Nanobody designs against a Halobacteriales universal stress protein

The nanobody covers a patch of strands, helices and loops on a universal stress protein from Halobacteriales. This surface mixes leucines and other nonpolar side chains with charged ones, many of them arginines.

Target sequence: MKLLVGIDRSNRTKAVLETAIERATAMGDEITVAVVETDNGPPTDLLEQEVREFFSERSVDVSIRSLTGHAGSQLVELAEREEFDRVIIDGGRRSPLGKIQLADIAEFVLLNATMTVTLVR

Starting binder: QVQLQESGGGLVQPGGSLRLSCAASGLTFSDYLFGWFRQAPGKEREFVAMILVVDGSTDYADSVKGRFTISRDNGKNTVYLQMDSLKPEDTAVYYCAARLVELSPNTIDIVGNSWGQGTQVTVSS

Folding the sequences together gives this model.
């Protein structure tokens, strides 16, 4: 299967990527990471560097994309265009769906996505 | 197979209230996430509210917070949308949607995509 991982924050990047690797290792899946620009998040260059370091430390190959504009729509469009089987995004630790920045992405993905969405807690 | 049937729409004056119902069948109700969505003529469908049935957790679009309340009745396999302080901008077809929720210790998987036929809400003087 093809996994698309959305990353918008440094403090959750490790948890989200660890979940993605666990699923990919168990099922033999391919991972693509999309670093996503948000109004209050870090620059995508910093997120991309963090992702590259994460996979380099584990000797795992990864495809990395940078998305700008409306984060949720760009993520869904990429997932549909390239026929990803699953989108993995941060769900946070408060409520399953209550995070401000990720809530916008999660709301859009839940409304528009036809593939499985995994929210990392 | 999952089936969703909306009801409760109608014509109401600004400031009024309506309660929408979404009756679900062909499912294990507690395993589902339900959402209300709306679409006005010429506009894209937009998220309104959602509820995770298993624990009652909710989320709302900013445009409806404080005015709309989503709730559930597990005994009737039904989700409700209480709409108060209605405005002309709330005029739309309202849709119920359901997706299967698969819980794991560290993740929530949201699977499938079932929709109702919609119910019209019109807010006009």
């Amino acid at each position: 299967m093809k996994l698309l991982v959305g990353i918008d924050r440094s403090n959750r990047t490790k948890a989200v990527l660890e979940t993605a690797i666990e699923r990919a290792t168990a099922m033999g899946d391919e991972i693509t990471v999309a670093v996503v620009e948000t109004d209050n998040g870090p620059p995508t260059d910093l997120l991309e560097q963090e992702v590259r370091e994460f996979f380099s430390e584990r000797s795992v190959d990864v495809s990395i994309r940078s998305l700008t504009g409306h984060a949720g729509s760009q993520l869904v469009e990429l997932a549909e265009r390239e026929e990803f089987d699953r989108v993995i995004i941060d769900g946070g630790r408060r409520s399953p769906l209550g995070k401000i920045q990720l809530a916008d992405i999660a709301e859009f993905v839940l409304l528009n996505a036809t593939m499985t969405v995994t929210l990392v807690r | 197979q999952v089936q969703l049937q909306e009801s409760g729409g109608g014509l109401v004056q600004p400031g009024g209230s309506l309660r929408l119902s979404c009756a679900a069948s062909g499912l294990t109700f507690s395993d589902y996430l339900f959402g209300w969505f709306r679409q006005a003529p010429g506009k894209e469908r937009e998220f309104v509210a959602m509820i995770l049935v298993v624990d009652g957790s909710t989320d709302y679009a900013d445009s409806v917070k404080g005015r709309f309340t989503i709730s559930r009745d597990n005994g009737k396999n039904t989700v409700y949308l209480q709409m108060d302080s209605l405005k002309p901008e709330d005029t739309a077809v309202y849709y119920c949607a359901a997706r299967l929720v698969e819980l794991s210790p560290n993740t929530i998987d949201i699977v499938g995509n079932s929709w109702g036929q919609g119910t019209q809400v019109t807010v006009s003087s």

Numbering runs sequentially along each chain, without an antibody scheme. Every structure and outcome here comes from computation, with nothing measured at the bench. Each design makes swaps in the incumbent, the best binder so far.

Design 1 makes N113A in CDR3, where the asparagine grazes target Ala113 and Thr114. Swap it in and the binder is predicted to bind much like the incumbent, which stays. Alanine makes no lasting contact, suggesting that the asparagine contributes little.

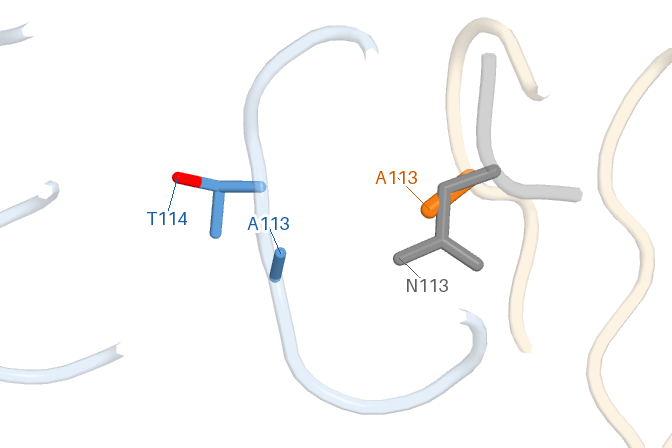
N113A beside target Ala113 and Thr114, with the old side chain gray, the new one orange and target residues blue. Each close-up shows one of several predicted models, with close polar atoms joined by dashes; the discussion ignores those that don't recur across predictions.

Design 2 is P105Q+D109E. Binder Pro105 brushes target Arg121, while binder Asp109 forms salt bridges with target Arg23 and Arg86 and a hydrogen bond to Thr118. The pair weakens predicted binding. Glutamine finds no steady partner, and glutamate keeps the aspartate's bonds while resting against target Thr118, so the contacts do not clearly explain the loss.

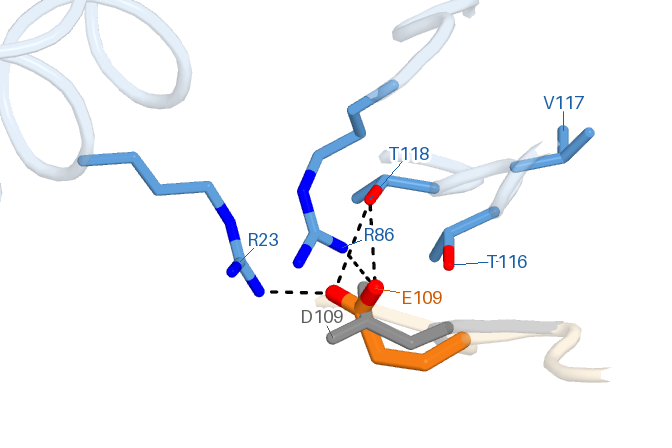
D109E with target Arg23, Arg86 and Thr118.

Design 3 tries D59E+I108W. Binder Asp59 sits near the like-charged target Glu107. Binder Ile108 lies against target Pro96 and Arg121 and pairs its backbone with Leu119. Modelled affinity is essentially unchanged, and neither swap is kept. The charge mismatch and backbone bond persist, while tryptophan trades target Pro96 for Ile100, suggesting room for bulk.

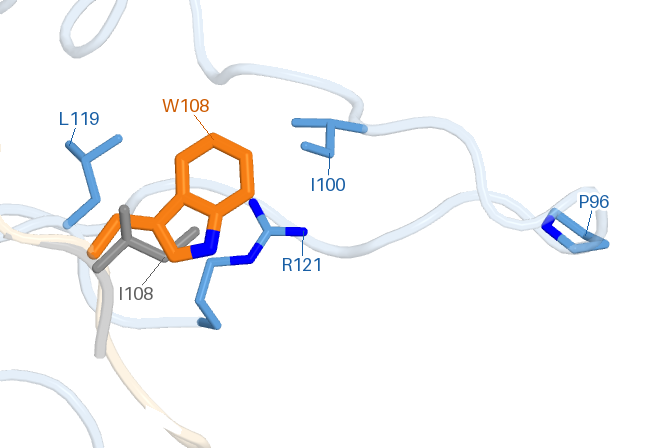
I108W with target Pro96, Ile100, Leu119 and Arg121.

Design 4, P105I+D109E, again replaces the proline near target Arg121 and the aspartate bridging target Arg23 and Arg86. Here predicted binding suffers. Isoleucine only skims Arg121, and glutamate keeps Arg86 and Thr118 but loses Arg23. The longer acid may fit poorly, though it is never tested alone.

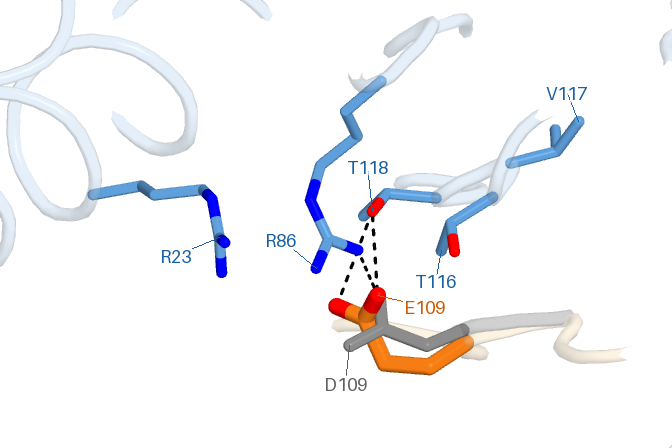
D109E beside target Arg23, Arg86 and Thr116 through Thr118.

Design 5 makes T58Y+N113R. Binder Thr58 in CDR2 has no stable contact, and binder Asn113 lightly meets target Ala113 and Thr114. Swap both in and the result is a stronger predicted binder, the new incumbent. Arginine hydrogen-bonds to the backbone of target Asn112, tyrosine stays unengaged, and binder Asp59 settles against target Glu107. Arginine's reach plausibly helps, but this design cannot separate the swaps.

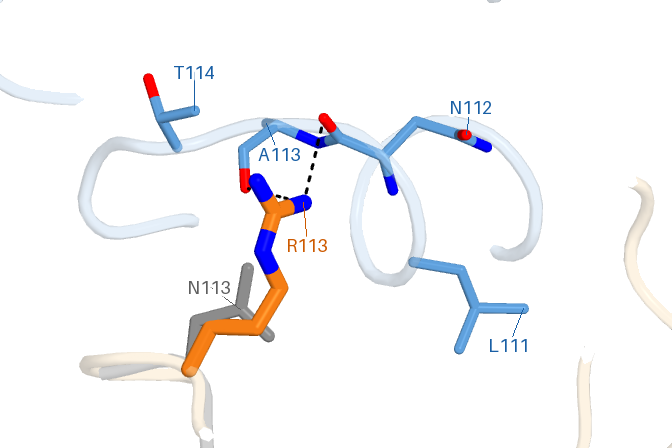
N113R with target Leu111, Asn112, Ala113 and Thr114.

Design 6 is T107G+I110V. Binder Thr107 hydrogen-bonds to target Arg23 and touches Thr118. Binder Ile110 leans on target Leu110 and pairs its backbone with Val117. These swaps greatly weaken predicted binding. The pose shifts, glycine loses the Arg23 bond, and binder Ser104 lets go of target Arg121. Valine keeps the isoleucine's contacts and adds target Leu119, but gains here and elsewhere do not compensate. Glycine may leave the loop too flexible.

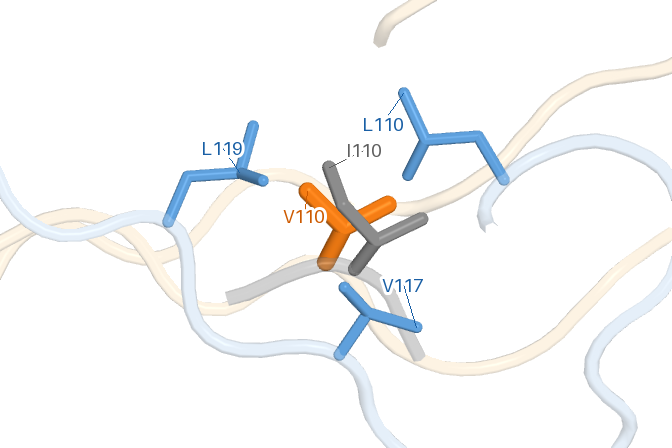
I110V with target Leu110, Val117 and Leu119.

Design 7 tries N106D+D109Y. Binder Asn106 pairs its backbone with target Arg121, and binder Asp109 holds target Arg23, Arg86 and Thr118. Computed affinity is sharply reduced. The binder cannot be placed reliably, so there are no new contacts to read. Removing the salt-bridging acid is a likely cause.

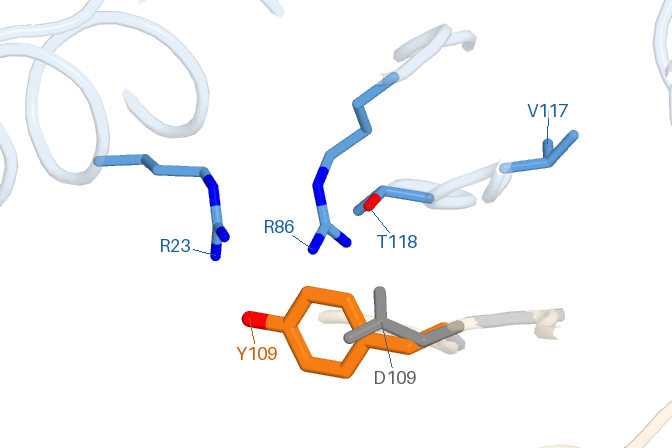
D109Y with target Arg23, Arg86, Val117 and Thr118.

Design 8 makes I108T+D109I, replacing the isoleucine now against target Ile100 and Arg121 and the aspartate at target Arg23 and Arg86. Predicted binding suffers badly. Threonine keeps the backbone bond to target Leu119 but loses the packing, and the new isoleucine cannot form salt bridges. Both losses may matter.

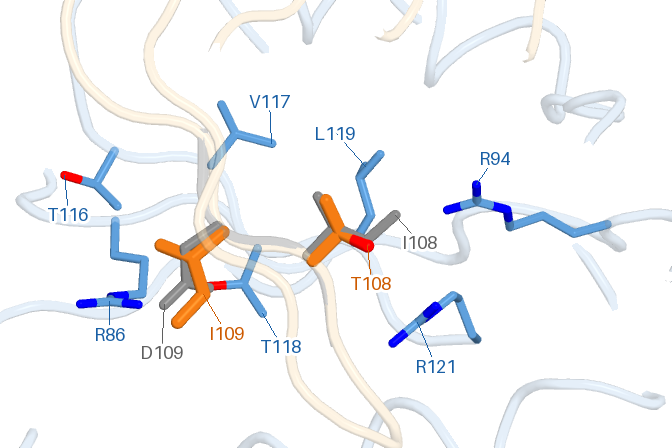
I108T+D109I with target Arg86, Thr118, Leu119 and Arg121.

Design 9 is D109Y alone, removing the carboxylate that engages target Arg23, Arg86 and Thr118. Swap it in and the binder ends up far weaker in prediction. No dependable pose emerges. This swap suffices for a collapse like that of design 7, probably because a bulky neutral ring cannot satisfy the arginines.

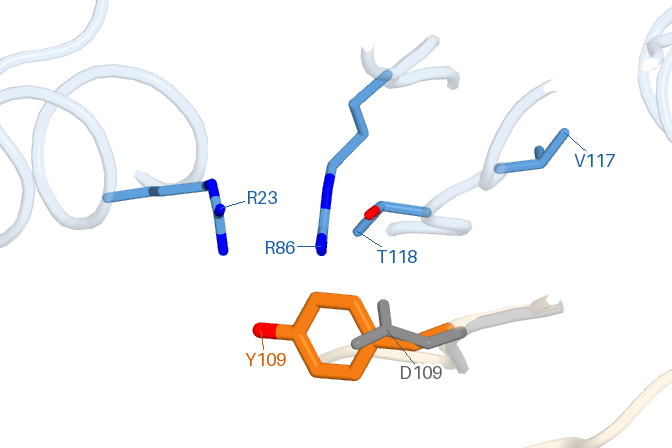
D109Y beside target Arg23, Arg86 and Thr118.

Design 10 tries G56R+I110L. Binder Gly56 grazes target Lys99, and binder Ile110 contacts target Leu110 and the Val117 backbone. The pair leaves predicted binding about as is, and the incumbent stands. Arginine remains peripheral, while leucine preserves the old contacts and adds target Leu119. A similar aliphatic side chain seems acceptable here.

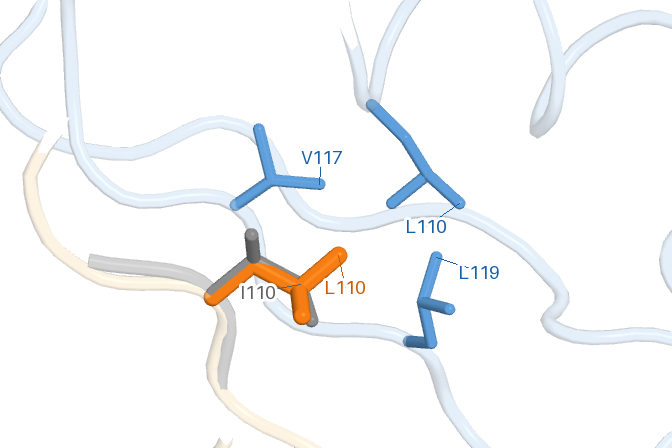
I110L with target Leu110, Val117 and Leu119.

Design 11 makes R113T, replacing the arginine bonded to the backbone of target Asn112. Expected affinity is reduced. Threonine merely brushes target Ala113, and contacts rearrange elsewhere, with both gains and losses. This isolated swap supports the idea that a long hydrogen-bond donor helps here.

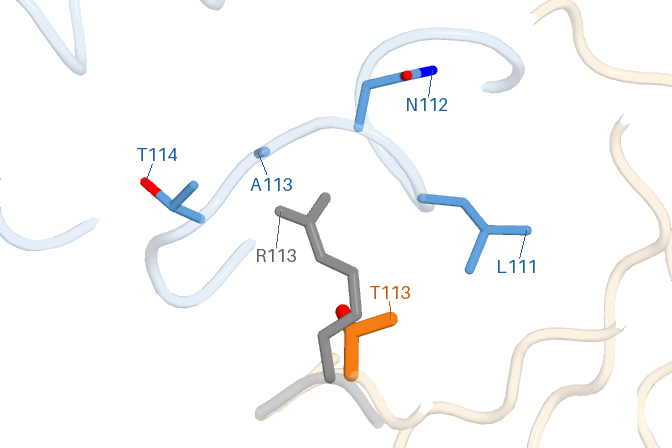
R113T with target Leu111 through Thr114.

Design 12 is D109F, at the aspartate linking target Arg23, Arg86 and Thr118. Modelled binding suffers heavily. The complex has no trustworthy arrangement, as with tyrosine, which again points to a need for a small acid.

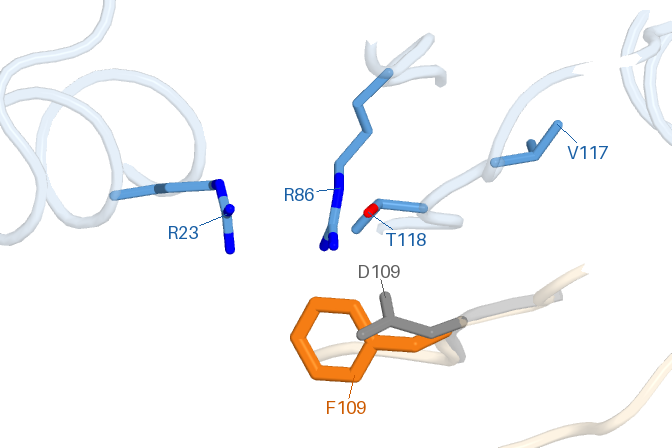
D109F with target Arg23, Arg86, Val117 and Thr118.

Design 13 tries L33D+T107I. Binder Leu33 in CDR1 rests on target Leu110, and binder Thr107 engages target Arg23 and Thr118. With both swapped in, the binder comes out weaker by prediction. Aspartate loses the leucine contact, isoleucine keeps only Thr118, and binder Arg99 loses its bonds to the target backbone. Either charge beside a nonpolar patch or the missing hydroxyl could be responsible.

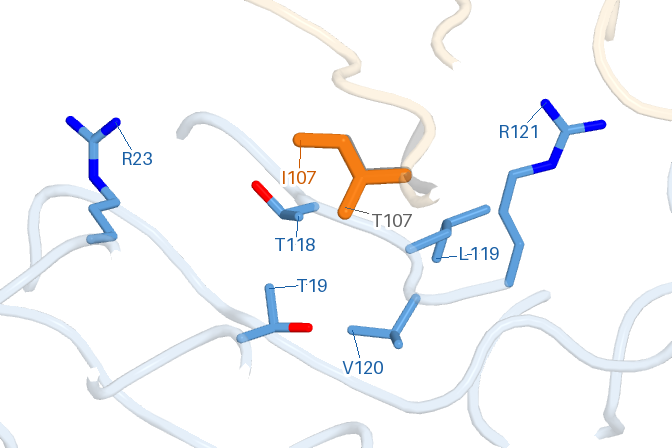
T107I with target Thr19, Arg23 and Thr118 through Arg121.

Design 14 makes I110P+R113K, replacing residues bonded to the backbones of target Val117 and Asn112, respectively. The combination severely weakens predicted binding, and the binder's placement is unresolved. Proline lacks an amide hydrogen and probably disrupts strand pairing, although lysine's share is unknown.

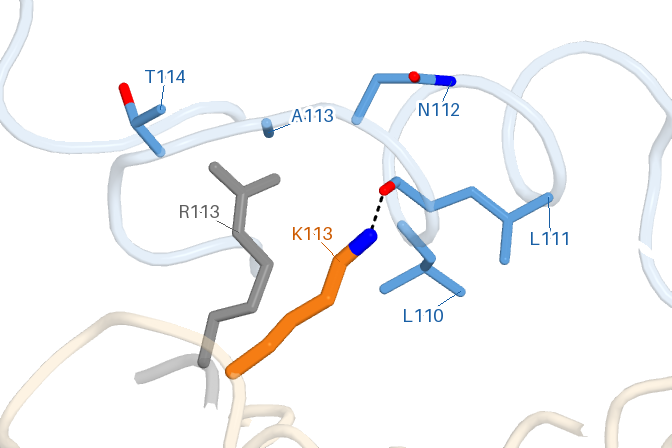
R113K with target Leu110 through Thr114.

Design 15 is G56R alone, at the CDR2 glycine that skims target Lys99. Computed affinity is about unchanged, so the swap is dropped. Arginine engages no more than glycine does, suggesting a position on the fringe of the interface.

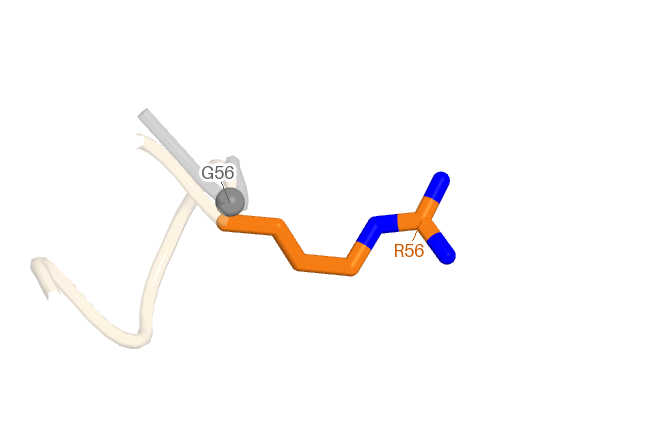
G56R, with no target residue close enough to draw.

Design 16 tries D55E+V111I. Binder Asp55 has glancing contact with target Gly98, Lys99 and Ile100, as binder Val111 does with target Thr116. Predicted binding improves, and this becomes the incumbent. Glutamate forms a salt bridge with target Arg121, while isoleucine still only grazes Thr116. The acid's extra reach is a plausible reason, but neither swap is isolated.

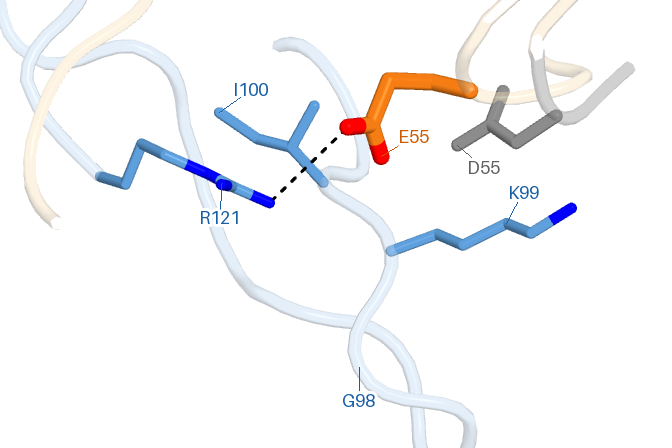
D55E with target Gly98, Lys99, Ile100 and Arg121.

Design 17 makes N106D, where the binder's backbone pairs with target Arg121. Swap it in and the binder is expected to bind about like the incumbent, which is retained. The bond survives, presumably because it does not depend on the side chain.

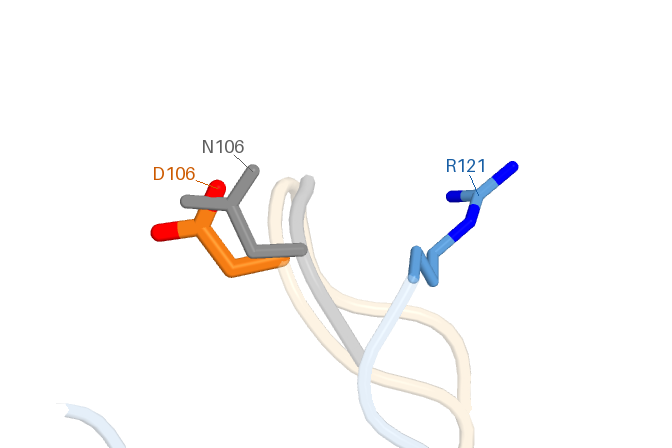
N106D with target Arg121.

Design 18 is R99F, replacing a CDR3 arginine that hydrogen-bonds to the backbones of target Leu110, Ala113 and Met115. The swap strengthens predicted binding and is kept. Phenylalanine packs against target Leu110. Binder framework residues Phe37, Arg45 and Phe47 gain contacts with target Leu110, Leu111 and Leu102, respectively, while some other contacts lapse. Nonpolar packing seems to outweigh the lost hydrogen bonds.

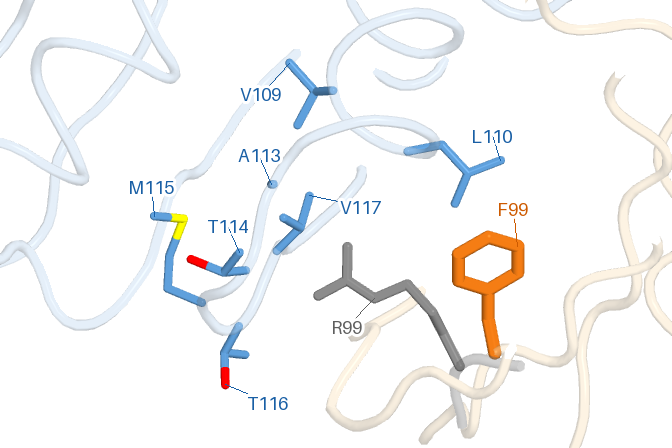
R99F with target Leu110, Ala113 and Met115.

Design 18 is the best overall. It carries D55E+T58Y+R99F+V111I+N113R and is predicted to bind far better than the start, with a confidently modelled interface.

Final binder: QVQLQESGGGLVQPGGSLRLSCAASGLTFSDYLFGWFRQAPGKEREFVAMILVVEGSYDYADSVKGRFTISRDNGKNTVYLQMDSLKPEDTAVYYCAAFLVELSPNTIDIIGRSWGQGTQVTVSS

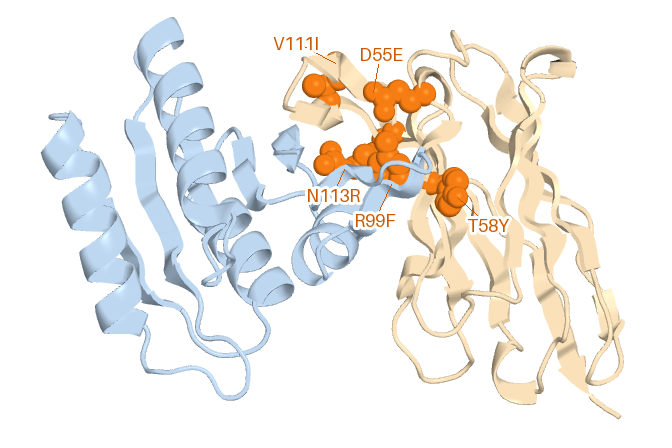
The final complex, with the target pale blue, the binder pale orange and side chains that differ from the start as orange spheres.

The predictions favor a CDR3 that runs along the target strand, with binder positions 106, 108 and 110 pairing backbones with target Arg121, Leu119 and Val117. The clearest preference is for binder Asp109, facing target Arg23, Arg86 and Thr118, since every design that replaces it fares worse. Around it, the favored binder keeps threonine at 107, a large nonpolar residue at 108, and isoleucine or leucine at 110.

Beyond the strand, the predictions favor covering the target's leucines with binder Phe99, Phe37 and Phe47, and reaching the target's loop backbone with binder Arg113. In the final model, binder Glu55 bridges target Arg94 and Arg121, and binder Tyr58 lies along target Gly98 to Ile100, though their separate contributions are untested. They disfavor aromatic rings at binder position 109. On the evidence of paired swaps only, they also argue against binder Pro110, Gly107 or Ile107, Thr108 and Asp33.